The target is a predicted bacterial endonuclease of the GIY-YIG superfamily.

Target sequence: MYCRCFYVYMLTNKTNSVIYTGVTNNLVRRVFEHKRKWTKGFTEKYNVDKLVYYEVFDHIEMAIRREKQIKGYTRNKKEDLINAVNPVKEELYHNGHITKLPSQNKDTNPSLRGPSRGLSL

Starting binder sequence: MSAEDMSFDELMRAFYRAARESGSHVHLDYLPRDPDDQAEILSNVYYYMTDPDIKRAIRRYIRRLRQ

Predicted starting complex, target first:
């Protein structure tokens, strides 16, 4: 499966109070790993395993650039992204299947910011 | 040996280290084995990396794939 191979995704906890952002090339497998707590760390410790949002990219460097951009957003801006496509913040992962969201290939989206100062250093 | 003779796996590990240092939570479940796909992902990694030795090693690796 090589078409649209990279995902920026957001997980939250049961109460939607904590947001985790990551990048993967296998969203189904990655969410399964978070839910099974196979990855030690923040999401495992705080039960952050509900998939509520994702974006699709053709290029890994653009996905990572978007991840960094999202991590710099305020809580309200992250909520705006989620609310546009999943306002009730329901689980998108079901038995090895991911609920389709409206197409959001961000590789050519003019709203993406250019390289940050951190990327140049 | 030198960074110029790095394998595909070593180049991808250098990418992961750089991404982690910038705060990324990138996790790739699989990596390509086909030379054309390896060249494609490495050309994208090239634009992400800033270390000139690693960038040179990426170019050298891609050139070897083209024979």

All structures and binding effects described here are computed, and only experiments could confirm them.

The first design puts glutamate in place of the binder's Ser24, lysine in place of His27 and leucine in place of Tyr30. It scores far below the start, which remains the running best. Originally, Ser24 and Tyr30 hydrogen-bond to target Glu67 and Asn25 respectively, while His27 pairs backbones with target Val23 and rests on target Arg30. Lysine may be repelled by that arginine, but the variant cannot be placed reliably.

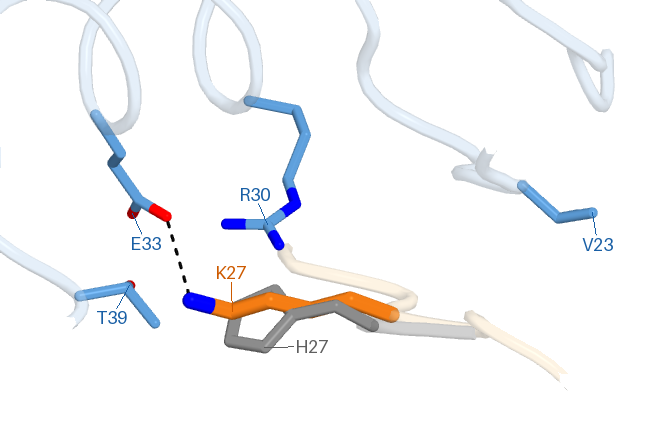
Lysine in place of His27 near target Val23 and Arg30, with the old side chain gray, the new orange and target residues blue. The close-ups each come from a single predicted structure, whose polar contacts are dashed; some don't hold up in repeat predictions, and the text doesn't count them.

Valine in place of Ala19, histidine in place of Val26 and phenylalanine in place of Tyr48 bring a large predicted loss. In the running best, Val26 lies against target Val23 and Ile64, and Tyr48 also covers that isoleucine. A polar imidazole may suit this hydrophobic patch poorly, though no dependable model of the new complex emerges.

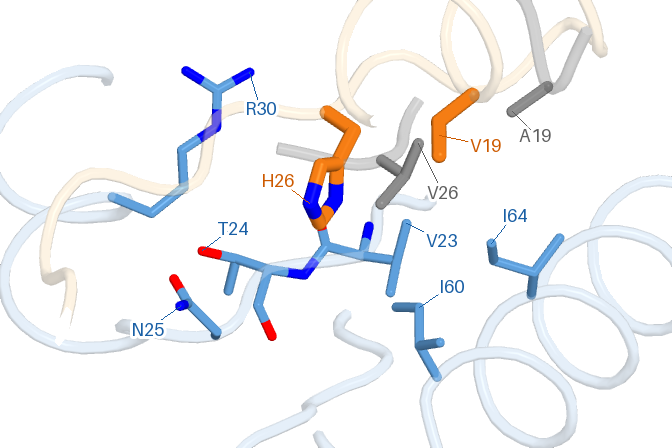
Histidine in place of Val26 and valine in place of Ala19, with target Val23, Ile60 and Ile64.

The next design has asparagine in place of His25, leucine in place of Arg33, valine in place of Ile41 and glutamine in place of Asn44. Predicted affinity increases, making this the running best. Asn25 keeps the loop's contacts with target Tyr20, Thr21 and Glu67 but gives up those with Val23 and Lys71. Gln44, in the second helix, leaves target His59 and Glu61 to lie against Phe6 and Ile60 and hydrogen-bond to the target backbone. Leu33 and Val41 make little or no contact, so the two amides are plausible contributors, though neither is tested alone.

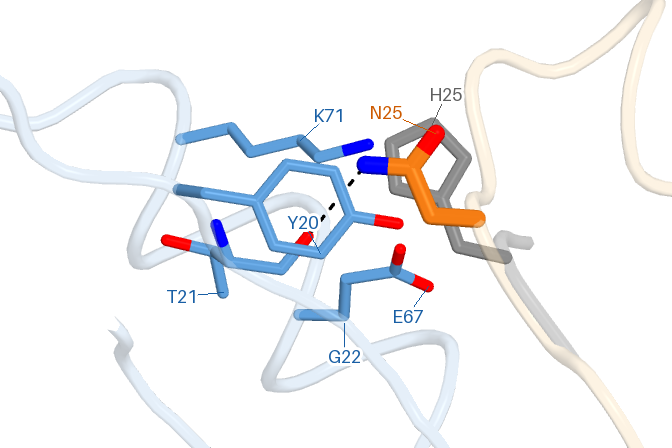
Asparagine in place of His25, with target Tyr20, Thr21, Glu67 and Lys71.

Isoleucine in place of His27, leucine in place of Val41 and asparagine in place of Gln44 give a predicted gain, and all are carried forward. Ile27 preserves the histidine's contacts, suggesting that the imidazole is dispensable. Leu41 reaches target Phe6. The restored Asn44 stays against target Phe6 and Ile60, bonding to the latter's backbone and now to target Arg117. Binder Asp29 also gains a salt bridge to target Arg30. Better hydrophobic packing and added polar pairing may both help.

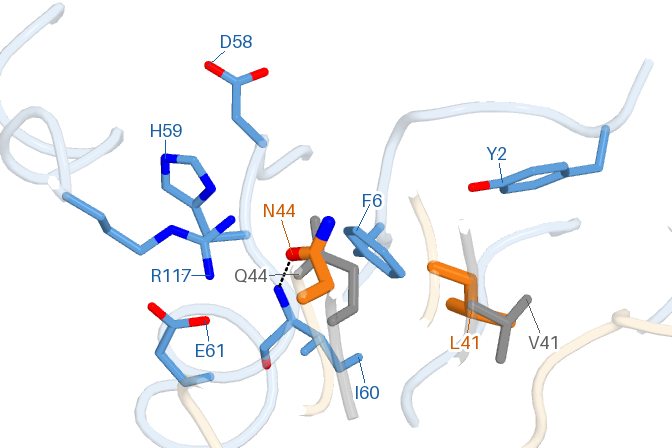
Asparagine in place of Gln44 and leucine in place of Val41, with target Phe6, Ile60 and Arg117.

With threonine in place of Leu28, tyrosine in place of Asp29, phenylalanine in place of Leu41 and glutamate in place of Tyr47, predicted affinity decreases sharply. The binder shifts, and positions 28 and 41 both leave target Phe6. Tyr29 lies along target Arg29 and Arg30 but lacks the charge for aspartate's salt bridges, while Glu47 loses the tyrosine's hold on target Arg117 and Leu119. The damage appears spread across the interface.

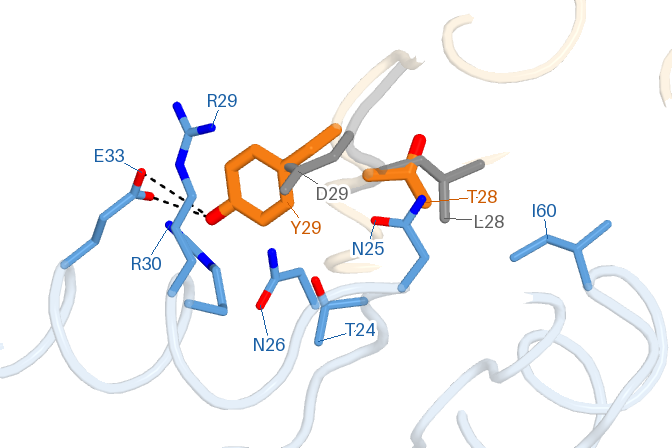
Tyrosine in place of Asp29 and threonine in place of Leu28, with target Asn25, Arg29 and Arg30.

A design with phenylalanine in place of Ile27, valine in place of Leu33 and glutamate in place of Tyr46 scores far below the running best. Phe27 retains the isoleucine's contacts, but nearby Asp29 loses its bonds to target Asn26 and Arg29 and approaches the like-charged Glu33. The bulky ring may disturb the loop. Positions 33 and 46 also lose their respective contacts with target Tyr2 and Leu121.

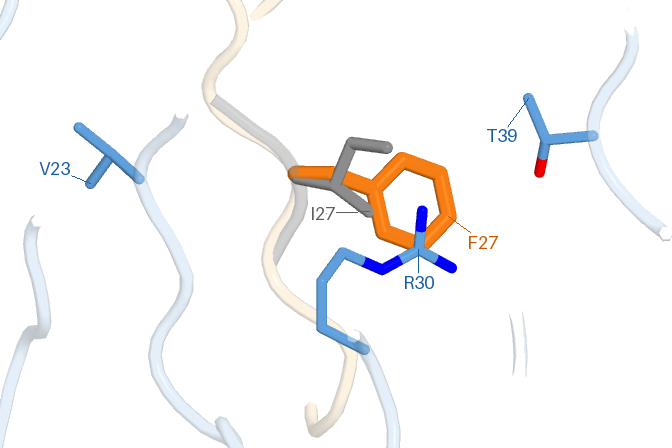
Phenylalanine in place of Ile27, with target Val23, Arg30 and Thr39.

Glutamine in place of Ser22, threonine in place of Ile27, tyrosine in place of Leu28 and glutamate in place of Asp29 produce a large predicted loss. The bound arrangement becomes uncertain. In the running best, Ser22 hydrogen-bonds to target Lys68, and residues 27 to 29 follow the target from Val23 to Asn26. Changing three consecutive residues may upset that fit.

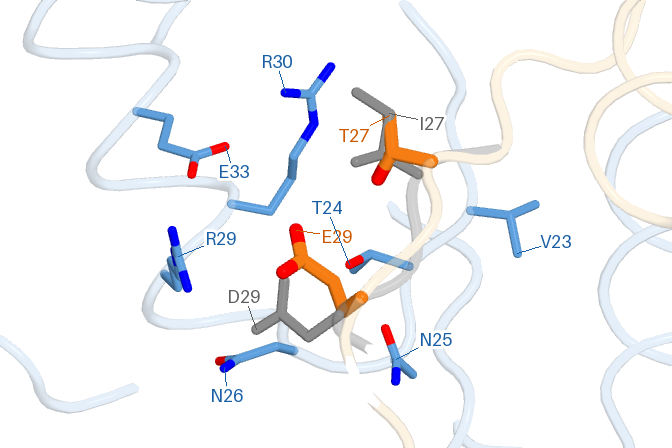
Glutamate in place of Asp29 and threonine in place of Ile27, with target Val23, Asn26, Arg29 and Arg30.

Glutamate in place of Asp29, now with leucine in place of Glu40 and valine in place of Tyr47, leaves predicted affinity about level, and the running best stands. The longer acid keeps the salt bridge to target Arg29 but loses the bonds to Arg30 and Asn26. Leu40 still rests on target Arg4, and Val47 trades target Arg117 and Leu119 for Glu61. Glutamate at 29 can thus be tolerated, which points toward the other replacements in the preceding design.

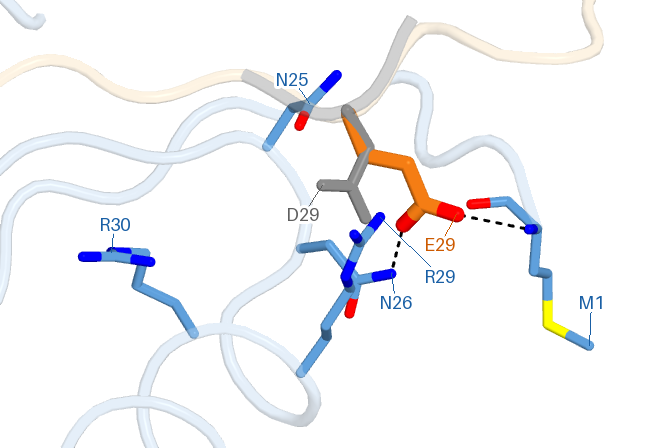
Glutamate in place of Asp29, with target Asn26, Arg29 and Arg30.

With leucine in place of Tyr16 and valine in place of Ile27, the design scores above the running best and succeeds it. Neither residue at 16 touches the target consistently. Val27 keeps the backbone hydrogen bonds with target Val23 and Thr24 and the contact with Arg30, while the backbone of binder Ser43 gains a bond to target Arg117. Valine generally suits an extended backbone, but these similar contacts do not clearly explain the gain.

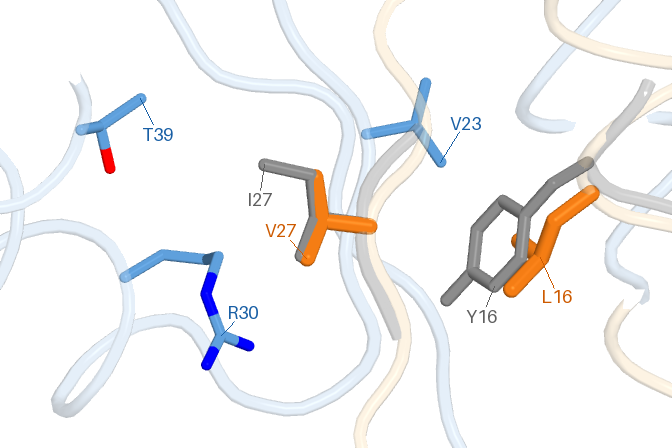
Valine in place of Ile27 and leucine in place of Tyr16, with target Val23 and Arg30.

Valine in place of Leu28, methionine in place of Leu41 and serine in place of Arg66 decrease predicted affinity. Leu28 spans target Phe6, Thr24 and Asn25, whereas the shorter valine reaches only Asn25. Met41 merely grazes target Phe6, and position 66 has little contact to lose. Poorer coverage of the aromatic ring is a likely cause.

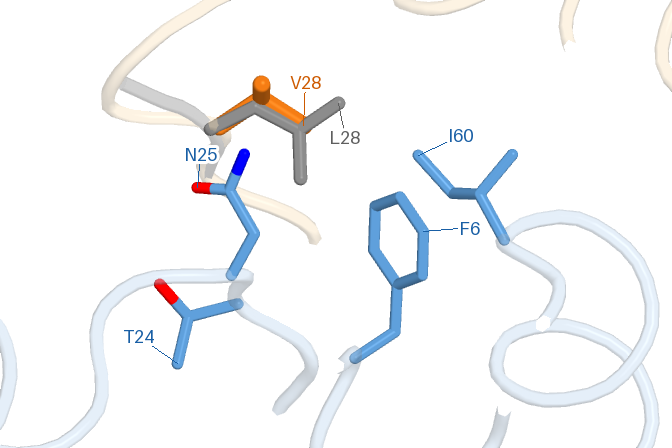
Valine in place of Leu28, with target Phe6, Thr24 and Asn25.

A design carrying glycine in place of Ser22, tryptophan in place of Glu40 and phenylalanine in place of Tyr46 scores on a par with the running best and is not kept. Gly22 gives up the hydrogen bond to target Lys68, while Trp40 touches target Phe6 as well as Arg4; these effects may cancel. Phe46 still meets target Leu121, so that contact seems not to need the hydroxyl.

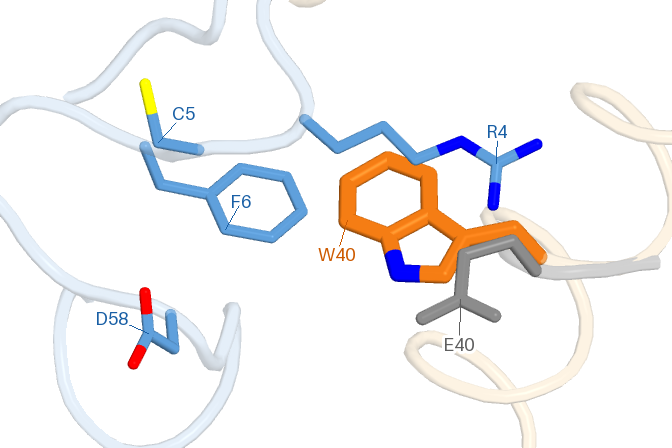
Tryptophan in place of Glu40, with target Arg4 and Phe6.

Proline in place of Ser22 and histidine in place of Leu28 cause a steep predicted loss. The binder has no well-defined placement. Proline cannot make serine's bond to target Lys68 and may distort the first helix, while histidine brings polarity to the site beside target Phe6. Either could be responsible.

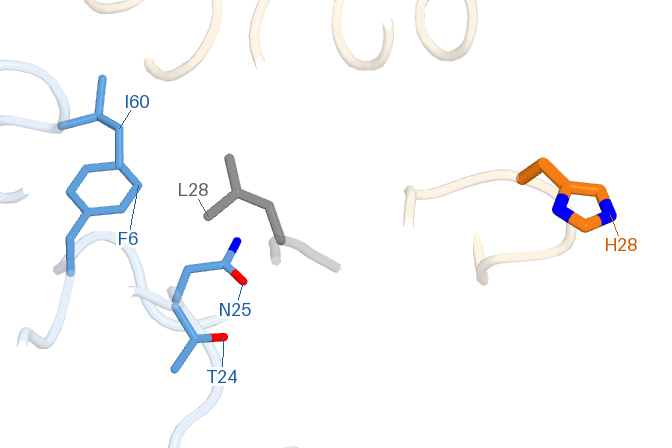
Histidine in place of Leu28, overlaid on the earlier pose, with target Phe6, Thr24 and Asn25.

Given tryptophan in place of Asn44 and methionine in place of Arg59, the binder scores far below the running best. Trp44 engages target His59 instead of Phe6, Ile60 and Arg117, and binder Tyr48 comes away from target Glu61 and Ile64. The indole is probably too large for the amide's site, although Met59 also loses the arginine's contact with target Leu121.

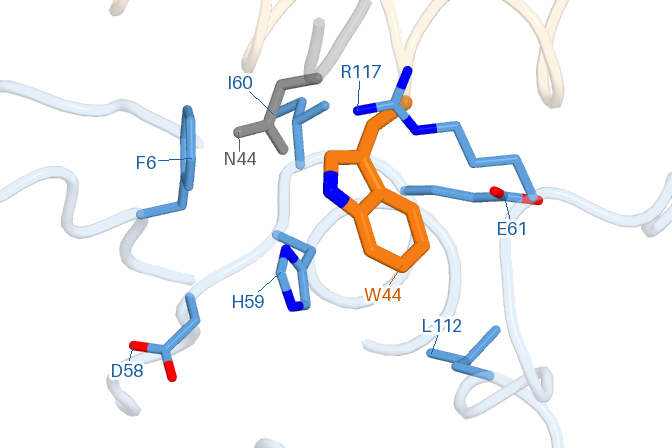
Tryptophan in place of Asn44, with target Phe6, His59, Ile60 and Arg117.

Another design combines valine in place of Ala19, lysine in place of Leu33, methionine in place of Leu41 and leucine in place of Asn44. Predicted affinity decreases greatly. The binder moves, taking Met41 from target Phe6 to Ile64 and Leu44 to target Val23 and Asn25, while position 33 leaves target Tyr2. Leucine's side chain cannot make asparagine's hydrogen bonds, which may help hold the helix in position.

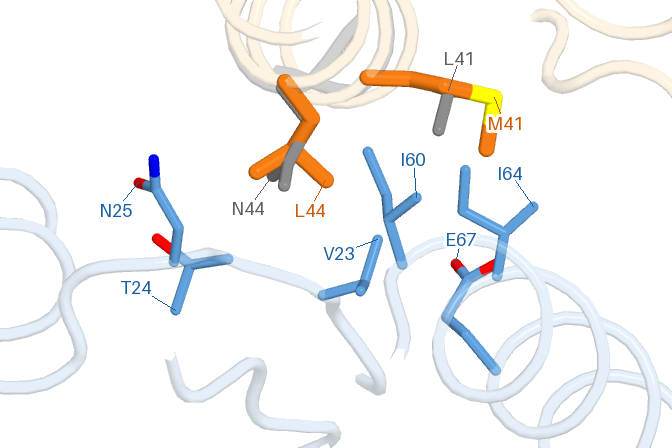
Leucine in place of Asn44 and methionine in place of Leu41 near target Val23, Asn25 and Ile64, with the old binder overlaid on the new pose.

Proline in place of Ser24, glutamate in place of Asn44, proline in place of Tyr46 and phenylalanine in place of Tyr47 yield a large predicted loss. The resulting complex is too uncertain to read. The replacements remove side chains that hydrogen-bond to target Glu67, Ile60, Arg117 and Gly118, and a proline within the second helix could disrupt the helix itself.

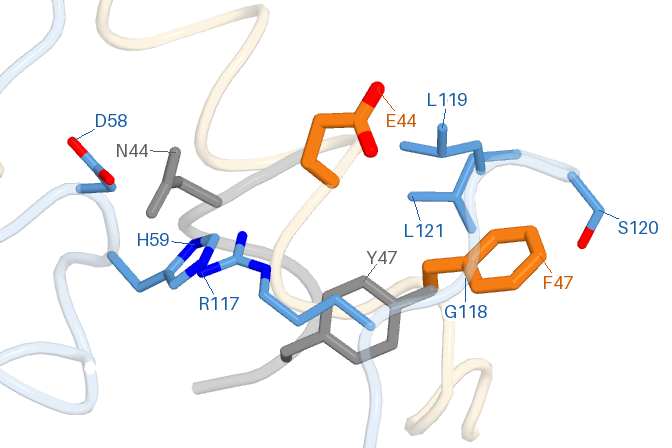
Glutamate in place of Asn44 and phenylalanine in place of Tyr47, overlaid on the earlier pose, with target Asp58, Arg117 and Gly118.

Isoleucine in place of Phe15 and alanine in place of Leu33 leave predicted affinity essentially unchanged, and neither is retained. Position 15 releases target Ile60 and Ile64, and position 33 releases target Tyr2. As the binder shifts, Leu41 also leaves target Phe6, but binder Leu28 and Val26 take up the two isoleucines, which may compensate.

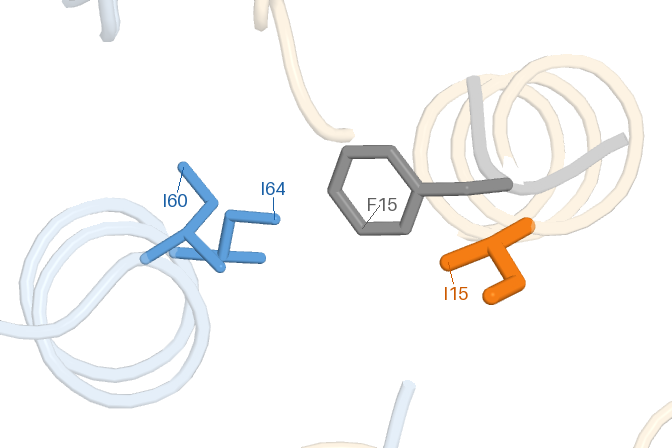
Isoleucine in place of Phe15, with target Ile60 and Ile64.

With arginine in place of Leu33, leucine in place of both Glu40 and Tyr47, and asparagine in place of Ile62, the design scores far below the running best. None of the new residues holds a lasting contact, so their predecessors' interactions with target Tyr2, Arg4, Arg117 and Gly118 disappear. In the displaced binder, Leu28 also leaves target Phe6 and Asp29 loses its salt bridge to target Arg29. The outer contacts may collectively steady the central ones.

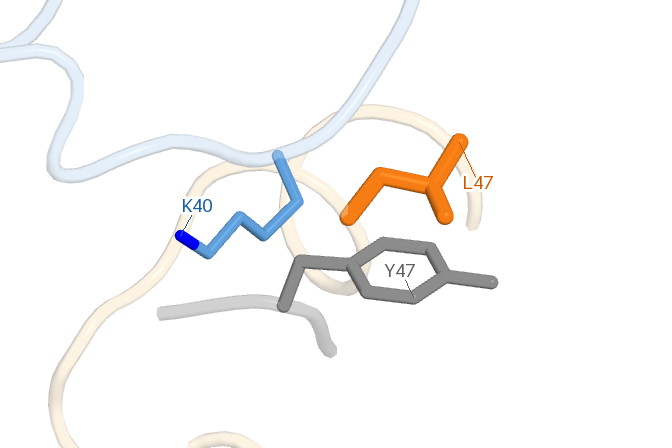
Leucine in place of Tyr47, with target Lys40 and the old binder overlaid on the new pose.

Methionine in place of both Leu41 and Tyr48, tryptophan in place of Asn44 and isoleucine in place of Arg59 result in a predicted loss. Positions 41, 48 and 59 keep their partners. Trp44 spreads over target His59, Glu61 and Pro115 to Gly118, but again abandons Phe6 and Ile60. Its broader contact apparently fails to make up for the amide's fit and hydrogen bonds.

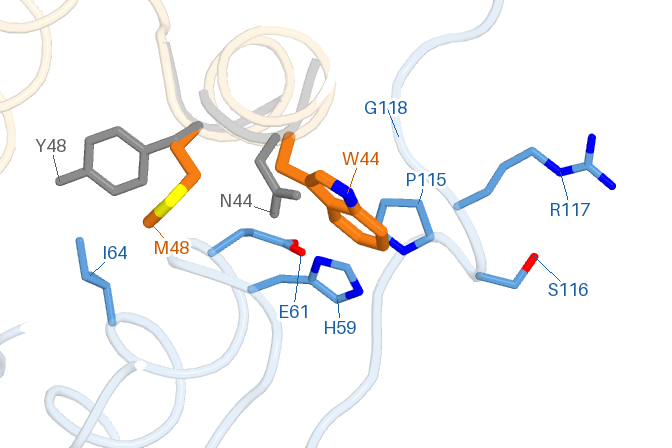
Tryptophan in place of Asn44 and methionine in place of Tyr48 near target His59, Glu61 and Ile64, with the old binder overlaid on the new pose.

The best design overall is the one that introduces Leu16 and Val27 while inheriting Asn25, Leu33 and Leu41. It scores far above the start, and its interface is predicted with confidence.

Final binder sequence: MSAEDMSFDELMRAFLRAARESGSNVVLDYLPLDPDDQAELLSNVYYYMTDPDIKRAIRRYIRRLRQ

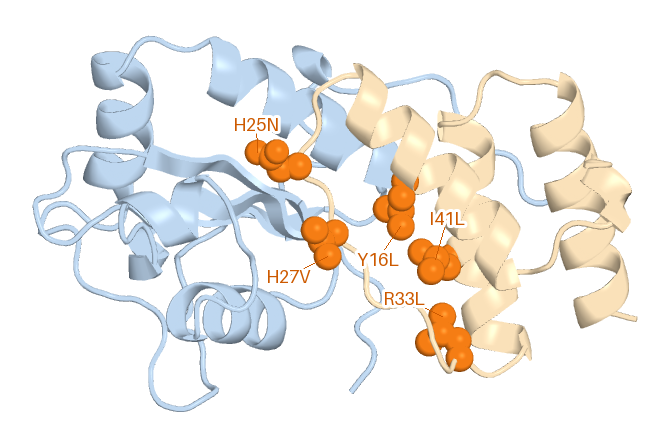
The final complex, with the target pale blue, the binder pale orange and side chains that differ from the start as orange spheres.

The predictions favor a binder whose loop, from 23 to 29, hydrogen-bonds along the target's strand and neighboring helix, largely through its backbone. They favor asparagine at 25 against target Tyr20, valine at 26 against target Val23, and a compact branched hydrophobic residue at 27. Leucine at 28 covers target Phe6, and an acid at 29 complements target Arg29, with aspartate also pairing with Arg30.

On the binder's second helix, the preferred residues are leucine at 41 against target Phe6 and a small amide at 44 that bonds to target Ile60 and Arg117. Tyrosines at 46 to 48 extend the interface to the target's C-terminal loop, Glu61 and Ile64. Binder positions 15, 22, 33 and 40 tolerate some variation.

The models argue against replacing Leu28, removing the charge at 29, putting tryptophan, leucine or glutamate at 44, or introducing proline into the contacting segments. Because every replacement comes with others, these preferences are inferences, best supported at 28 and 44, where the predicted losses recur.